The target is a bacteriophage T5 Orf172 DNA-binding domain-containing protein from Pricia antarctica, or possibly one domain of it: MPVNDGYVYLVKLPFRNLYKIGRTQYPEVRLKGHVAGSEMLACALCPDYKTVERDLRNRYKSKLVKGREWFNLSVSQIKEVISFLNAGALDMDLLNKIAIIRKQWELIDTFLLSIQIKQRRHYSAMD

The starting binder is a nanobody: QVQLQESGGGLVQAGGSLRLSCAASGNTSSIYLVGWYRQAPGKEREFVAAIYRNGGTPYADSVKGRFTISRDNAKNTVYLQMNSLKPEDTAVYYCASNFGRYWGQGTQVTVSS

The site spans two helical stretches of the target, around Asp55 and Phe84, and their adjoining loops. All three nanobody CDR loops reach it, while framework residues Tyr37 and Phe47 rest against target Arg59 and target Glu80 and Phe84, respectively. Numbering is sequential along each chain, with no antibody scheme applied.

All structures and outcomes here are computed predictions, not measurements. Each mutant is made from, and compared with, the template, meaning the best binder so far.

## Mutant 1

Problem: Binder Tyr52 hydrogen-bonds to the backbone of target Phe84 and lies against target Ala87 and Gly88, while binder Asn98 grazes target Asp55. What follows from methionine in place of Tyr52 and histidine in place of Asn98?

Solution: The pair is expected to hurt, and the template stays. No reliable pose emerges. Methionine cannot make tyrosine's hydrogen bond, which may matter, but either edit could be responsible.

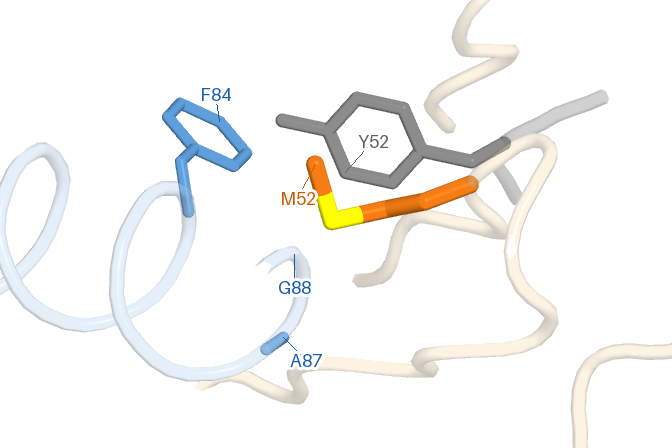
Methionine (orange) in place of binder Tyr52 (gray), with target Phe84, Ala87 and Gly88 (blue). Dashes in these pictures mark polar contacts in a single prediction; the text goes by what most predictions agree on, which may be fewer bonds.

## Mutant 2

Problem: In CDR1, Tyr32 touches target Val52 and Asp55, hydrogen-bonding to the latter. How does asparagine in place of Tyr32 fare?

Solution: It is expected to hurt badly and is dropped. The binder's placement becomes uncertain, perhaps because a small polar side chain covers target Val52 poorly.

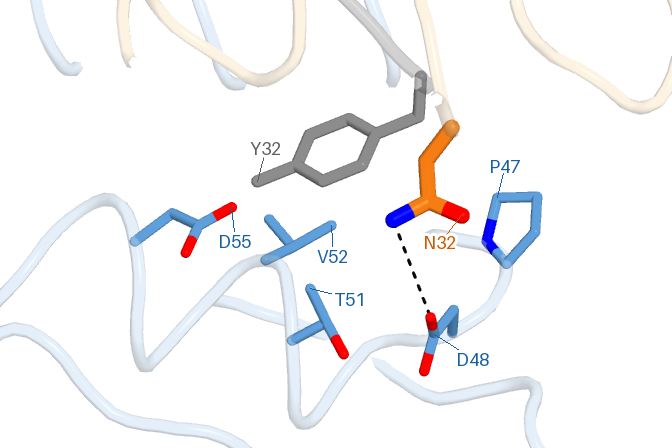
Asparagine in place of binder Tyr32, near target Asp48, Thr51, Val52 and Asp55.

## Mutant 3

Problem: CDR1 residues Thr28 and Leu33 have no consistent contact with the target. What comes of isoleucine in place of Thr28 and valine in place of Leu33?

Solution: Together they are expected to help, and this mutant becomes the template. Neither new residue settles against the target. Elsewhere, binder Asn54 gains a hydrogen bond to the backbone of target Ala89, and binder Pro58 loses touch with target Ser83. The effect may be indirect, as the contacts offer no clear explanation.

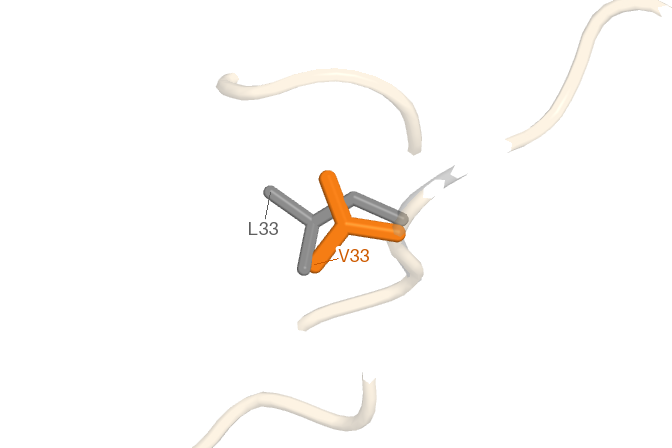
Valine in place of binder Leu33, with no target residue close enough to draw.

## Mutant 4

Problem: Pro58 in CDR2 rests on target Ala87, and Phe99 in CDR3 sits among target Asp55, Leu56, Arg59 and Phe84. What about aspartate in place of Pro58 and tyrosine in place of Phe99?

Solution: These edits are expected to hurt greatly, so neither is kept. No dependable complex is predicted. Both bring polar groups toward nonpolar surface, a plausible cost that cannot be assigned to either alone.

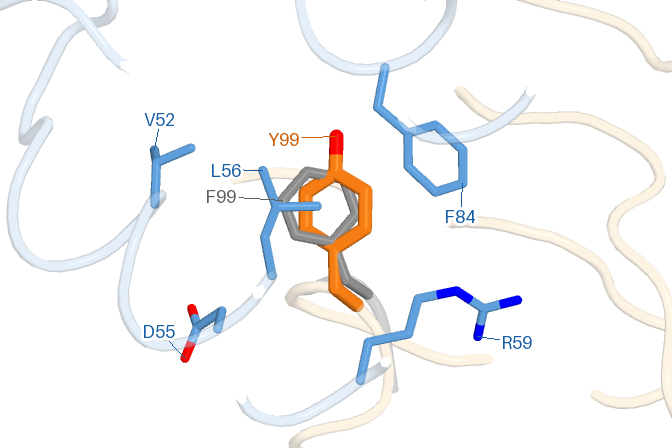
Tyrosine in place of binder Phe99, laid onto the template's pose beside target Val52, Asp55, Leu56, Arg59 and Phe84.

## Mutant 5

Problem: Gly56 in CDR2 only brushes target Ala87. What does serine in place of Gly56 do?

Solution: Serine is expected to hurt severely, and glycine stays. The mutant has no well-defined pose. There may be no room for a side chain, or the loop may need a backbone shape that favors glycine.

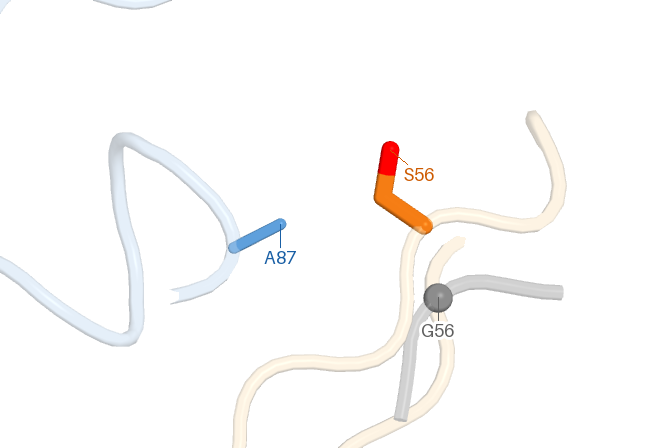
Serine in place of binder Gly56, next to target Ala87.

## Mutant 6

Problem: Asn54 in CDR2 hydrogen-bonds to the backbone of target Gly88 and Ala89, while binder Phe99 contacts target Asp55, Leu56, Arg59 and Phe84. How do aspartate in place of Asn54 and methionine in place of Phe99 perform?

Solution: The combination is expected to hurt heavily and is set aside, with its contacts unresolved. Aspartate lacks asparagine's hydrogen-bond donor and methionine lacks a flat ring, so either loss might account for it.

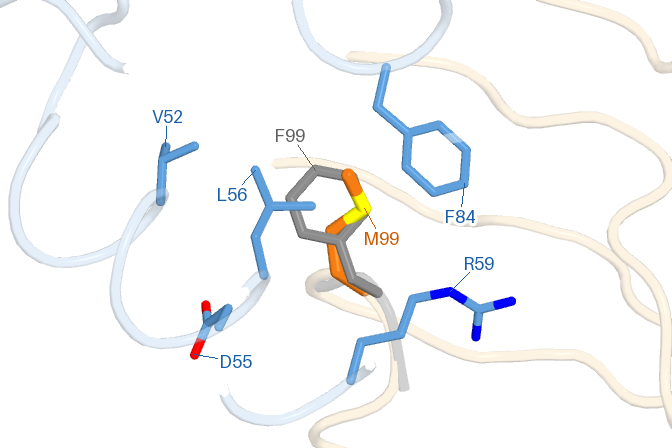
Methionine in place of binder Phe99, overlaid on the template's pose with target Val52, Asp55, Leu56, Arg59 and Phe84.

## Mutant 7

Problem: Binder Asn54 still bonds to the target backbone at Gly88 and Ala89. What happens with serine in place of Asn54?

Solution: This single edit is expected to hurt badly, leaving the template unchanged. No trustworthy pose is found. Serine can form hydrogen bonds but is probably too short to reproduce those of the amide.

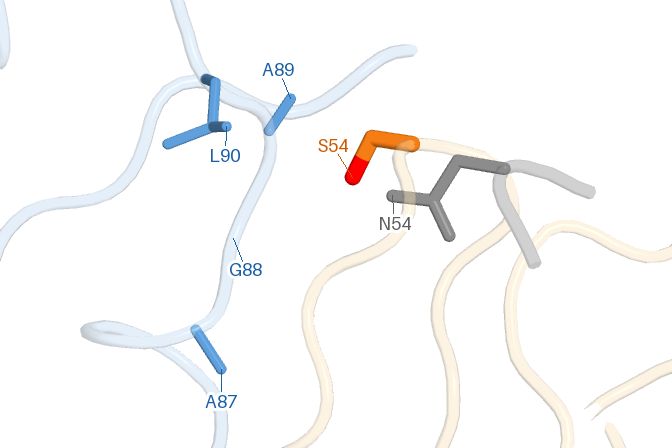
Serine in place of binder Asn54, by target Ala87, Gly88, Ala89 and Leu90.

## Mutant 8

Problem: Binder Pro58 touches target Ala87. Arg101 in CDR3 forms a salt bridge with target Asp55 but lies near the similarly charged target Arg54. What results from leucine in place of Pro58 and serine in place of Arg101?

Solution: The two edits are expected to help, and both enter the template. Binder Leu58 covers target Ser83, Phe84 and Ala87, and binder Ser101 hydrogen-bonds to target Asp55. The backbone of binder Phe99 gains a hydrogen bond to target Arg59, while its packing against target Asp55 is lost, as is that of binder Phe47 against target Glu80. Broader nonpolar contact and less charge repulsion may both contribute.

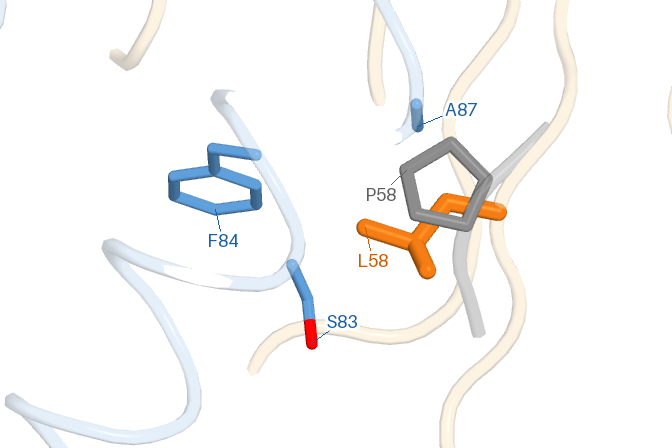
Leucine in place of binder Pro58, with target Ser83, Phe84 and Ala87.

## Mutant 9

Problem: Binder Leu58 lies across target Ser83, Phe84 and Ala87, and binder Ser101 bonds to target Asp55. What about phenylalanine in place of Leu58 and arginine in place of Ser101?

Solution: They are expected to hurt greatly and are discarded. The binder cannot be placed reliably. Mutant 3 holds a defined pose with Arg101 and differs only at position 58, so suspicion falls on the bulky ring.

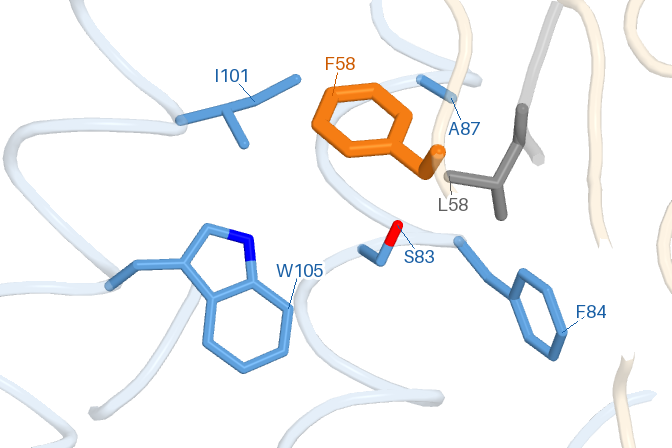
Phenylalanine in place of binder Leu58, with target Ser83, Phe84, Ala87, Ile101 and Trp105.

## Mutant 10

Problem: Binder Gly56 makes only glancing contact with target Ala87. How does leucine in place of Gly56 fare?

Solution: Leucine is expected to hurt severely and is not kept. The pose is uncertain, as with serine. Since a small polar residue and a larger nonpolar one fare alike, the position probably needs glycine itself.

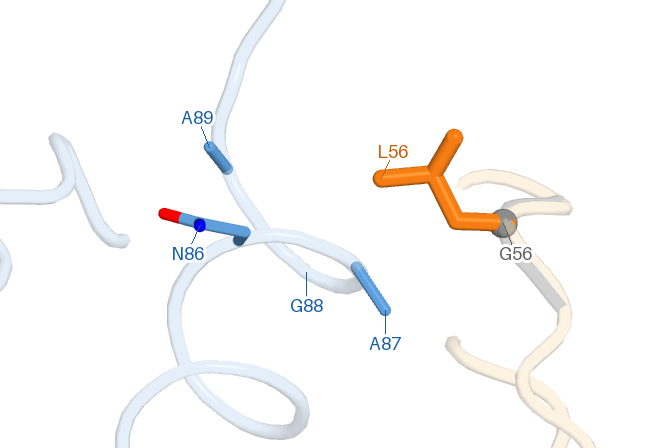
Leucine in place of binder Gly56, laid onto the template's pose near target Asn86, Ala87, Gly88 and Ala89.

## Mutant 11

Problem: Binder Leu58 meets target Ser83, Phe84 and Ala87, while binder Ser101 hydrogen-bonds to target Asp55. What follows from lysine in place of Leu58 and threonine in place of Ser101?

Solution: The template stands, because this pair is expected to hurt badly. No clear arrangement emerges. Lysine may put a charge on a largely nonpolar patch, though threonine's extra methyl group could also interfere.

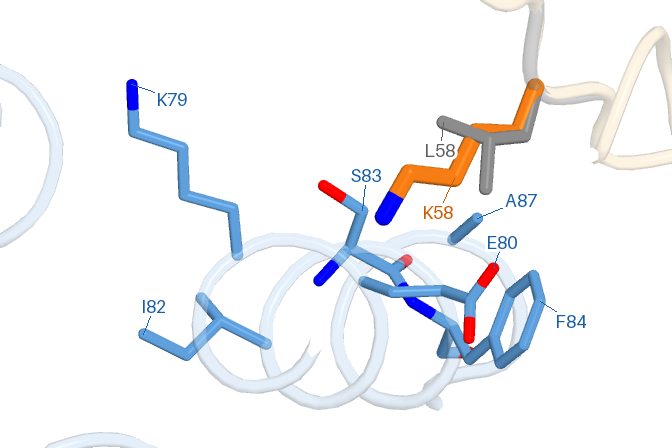
Lysine in place of binder Leu58, overlaid on the template's pose near target Lys79, Glu80, Ser83, Phe84 and Ala87.

## Mutant 12

Problem: Binder Tyr32 leans on target Val52 and hydrogen-bonds to target Asp55. What does isoleucine in place of Tyr32 do?

Solution: The edit is expected to help and joins the template. Binder Ile32 fits against target Asp48, Thr51 and Val52. Binder Arg53 gains a salt bridge with target Asp48, and binder Asn98 now presses against target Asp55 and hydrogen-bonds to it. Binder Tyr52 loses packing against target Phe84, and binder Asn54 loses its bond to target Ala89. A compact hydrophobic side chain seems to cover this patch while letting neighbors reach the target's acidic groups.

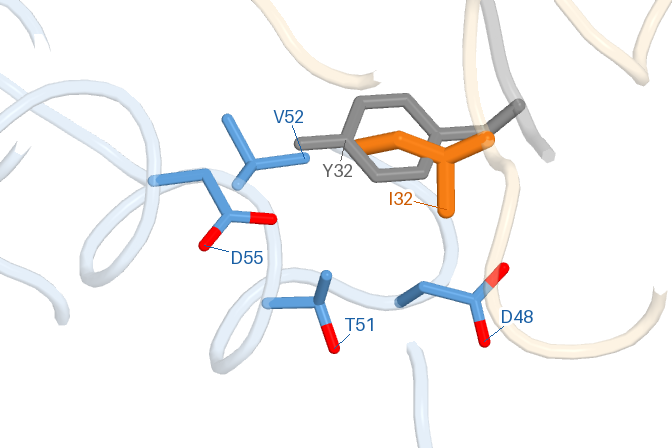
Isoleucine in place of binder Tyr32, with target Asp48, Thr51, Val52 and Asp55.

## Mutant 13

Problem: Asn98 in CDR3 sits against target Asp55 and hydrogen-bonds to it. What comes of glycine in place of Asn98?

Solution: Glycine is expected to hurt, so asparagine remains. Binder Gly98 scarcely reaches target Asp55. A new hydrogen bond between binder Ser101 and target Asn58 apparently fails to make up the loss.

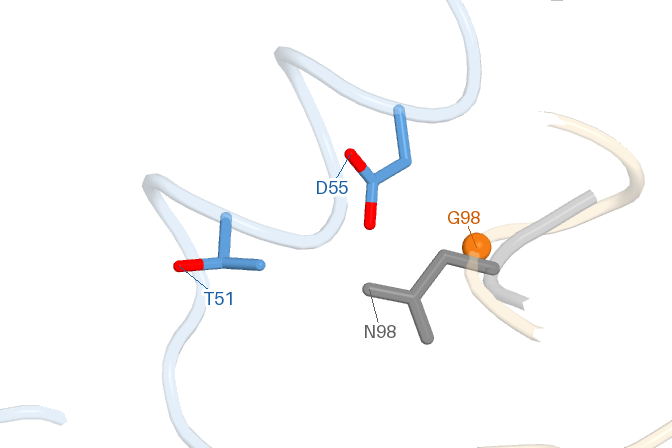
Glycine in place of binder Asn98, near target Thr51 and Asp55.

## Mutant 14

Problem: Binder Ile32 contacts target Asp48, Thr51 and Val52, and binder Asn98 bonds to target Asp55. How do aspartate in place of Ile32 and tyrosine in place of Asn98 perform?

Solution: Together they are expected to hurt heavily, and both are dropped. The new contacts cannot be established. Aspartate may be repelled by the acidic target surface, and tyrosine may crowd the space that asparagine fills.

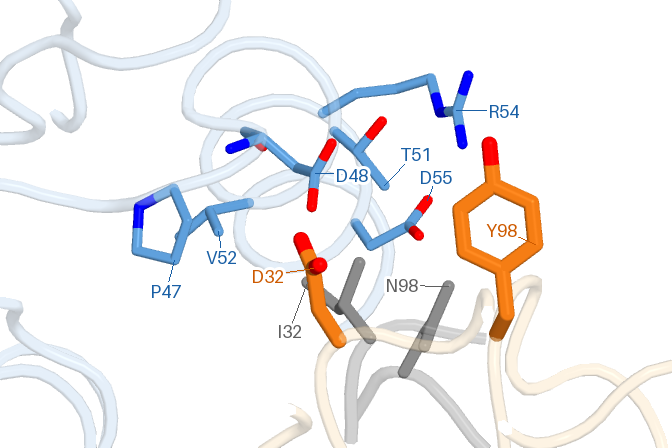
Aspartate in place of binder Ile32 and tyrosine in place of binder Asn98, laid onto the template's pose near target Asp48, Thr51, Val52 and Asp55.

## Mutant 15

Problem: Binder Gly56 skims target Ala87, and binder Ser101 now only grazes target Asp55 and Asn58. What happens with leucine in place of Gly56 and aspartate in place of Ser101?

Solution: The edits are expected to hurt greatly and go no further. No reliable pose results. Leucine alone does comparable damage in mutant 10, so any added cost of a negative charge near target Asp55 is unknown.

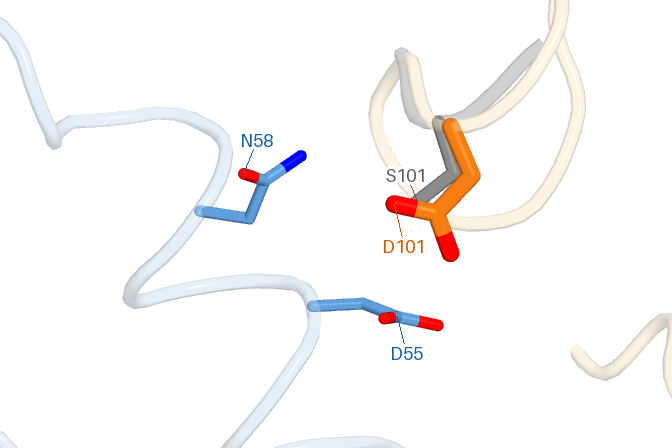
Aspartate in place of binder Ser101, overlaid on the template's pose beside target Asp55 and Asn58.

## Mutant 16

Problem: Arg53 in CDR2 pairs with target Asp48. Binder Phe99 nestles among target Val52, Asp55, Leu56, Arg59 and Phe84, its backbone bonding to that arginine. What about tyrosine in place of Arg53 and serine in place of Phe99?

Solution: This pair is expected to hurt severely, and the template holds. The complex is poorly defined. Removing a salt bridge and a central ring could each be costly, but their effects are not separated.

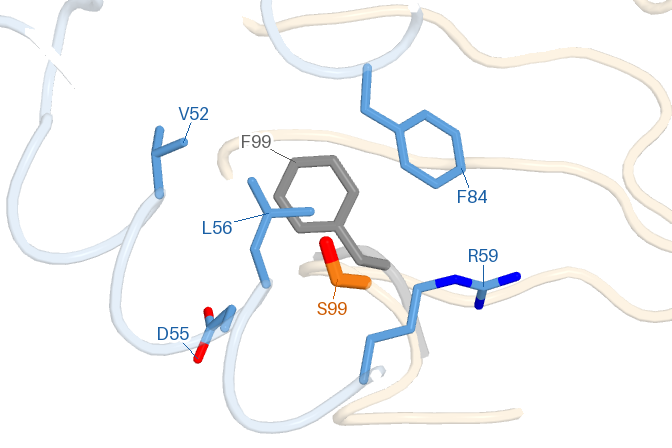
Serine in place of binder Phe99, laid onto the template's pose with target Val52, Asp55, Leu56, Arg59 and Phe84.

## Mutant 17

Problem: Binder Ile32 rests against target Asp48, Thr51 and Val52. How does phenylalanine in place of Ile32 fare?

Solution: It is expected to hurt badly, so isoleucine stays. No dependable pose appears. Hydrophobicity alone seems insufficient, since phenylalanine has neither isoleucine's compact shape nor the hydroxyl that lets tyrosine bond to target Asp55.

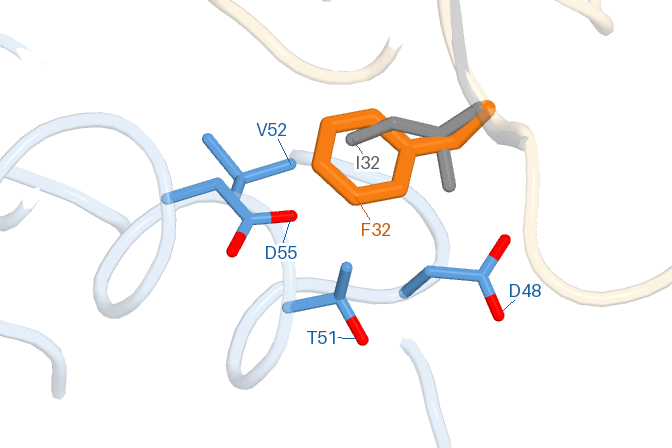
Phenylalanine in place of binder Ile32, with target Asp48, Thr51, Val52 and Asp55.

## What the target wants

The best design is mutant 12, predicted to be far better than the start: QVQLQESGGGLVQAGGSLRLSCAASGNISSIIVVGWYRQAPGKEREFVAAIYRNGGTLYADSVKGRFTISRDNAKNTVYLQMNSLKPEDTAVYYCASNFGSYWGQGTQVTVSS

It carries Ile28, Ile32, Val33, Leu58 and Ser101.

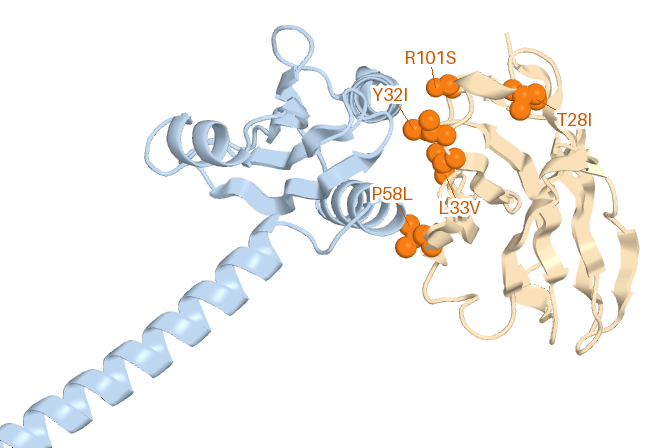
The final complex, with the target pale blue, the binder pale orange and side chains that differ from the start as orange spheres.

The predictions favor a nonpolar center edged by well-placed polar groups. Binder Phe99 spans both helical stretches, supported by framework Tyr37 and Phe47. Every mutant replacing it fares much worse, although each carries a second edit. On either side, medium-sized aliphatic residues are favored: binder Ile32 against target Thr51 and Val52, and binder Leu58, introduced together with Ser101, against target Ser83, Phe84 and Ala87.

Around that center, binder Tyr52 and Asn54 hydrogen-bond to the target backbone, binder Arg53 offers a positive charge to target Asp48, and binder Asn98 offers an amide to target Asp55. Binder position 56 does best as glycine.

Single edits argue against shortening binder Asn54 or Asn98, adding a side chain at 56, or putting asparagine or phenylalanine at 32. Less certainly, because the evidence comes from paired edits, the predictions also disfavor charged or aromatic residues at binder position 58 and new acidic residues facing target Asp48 and Asp55.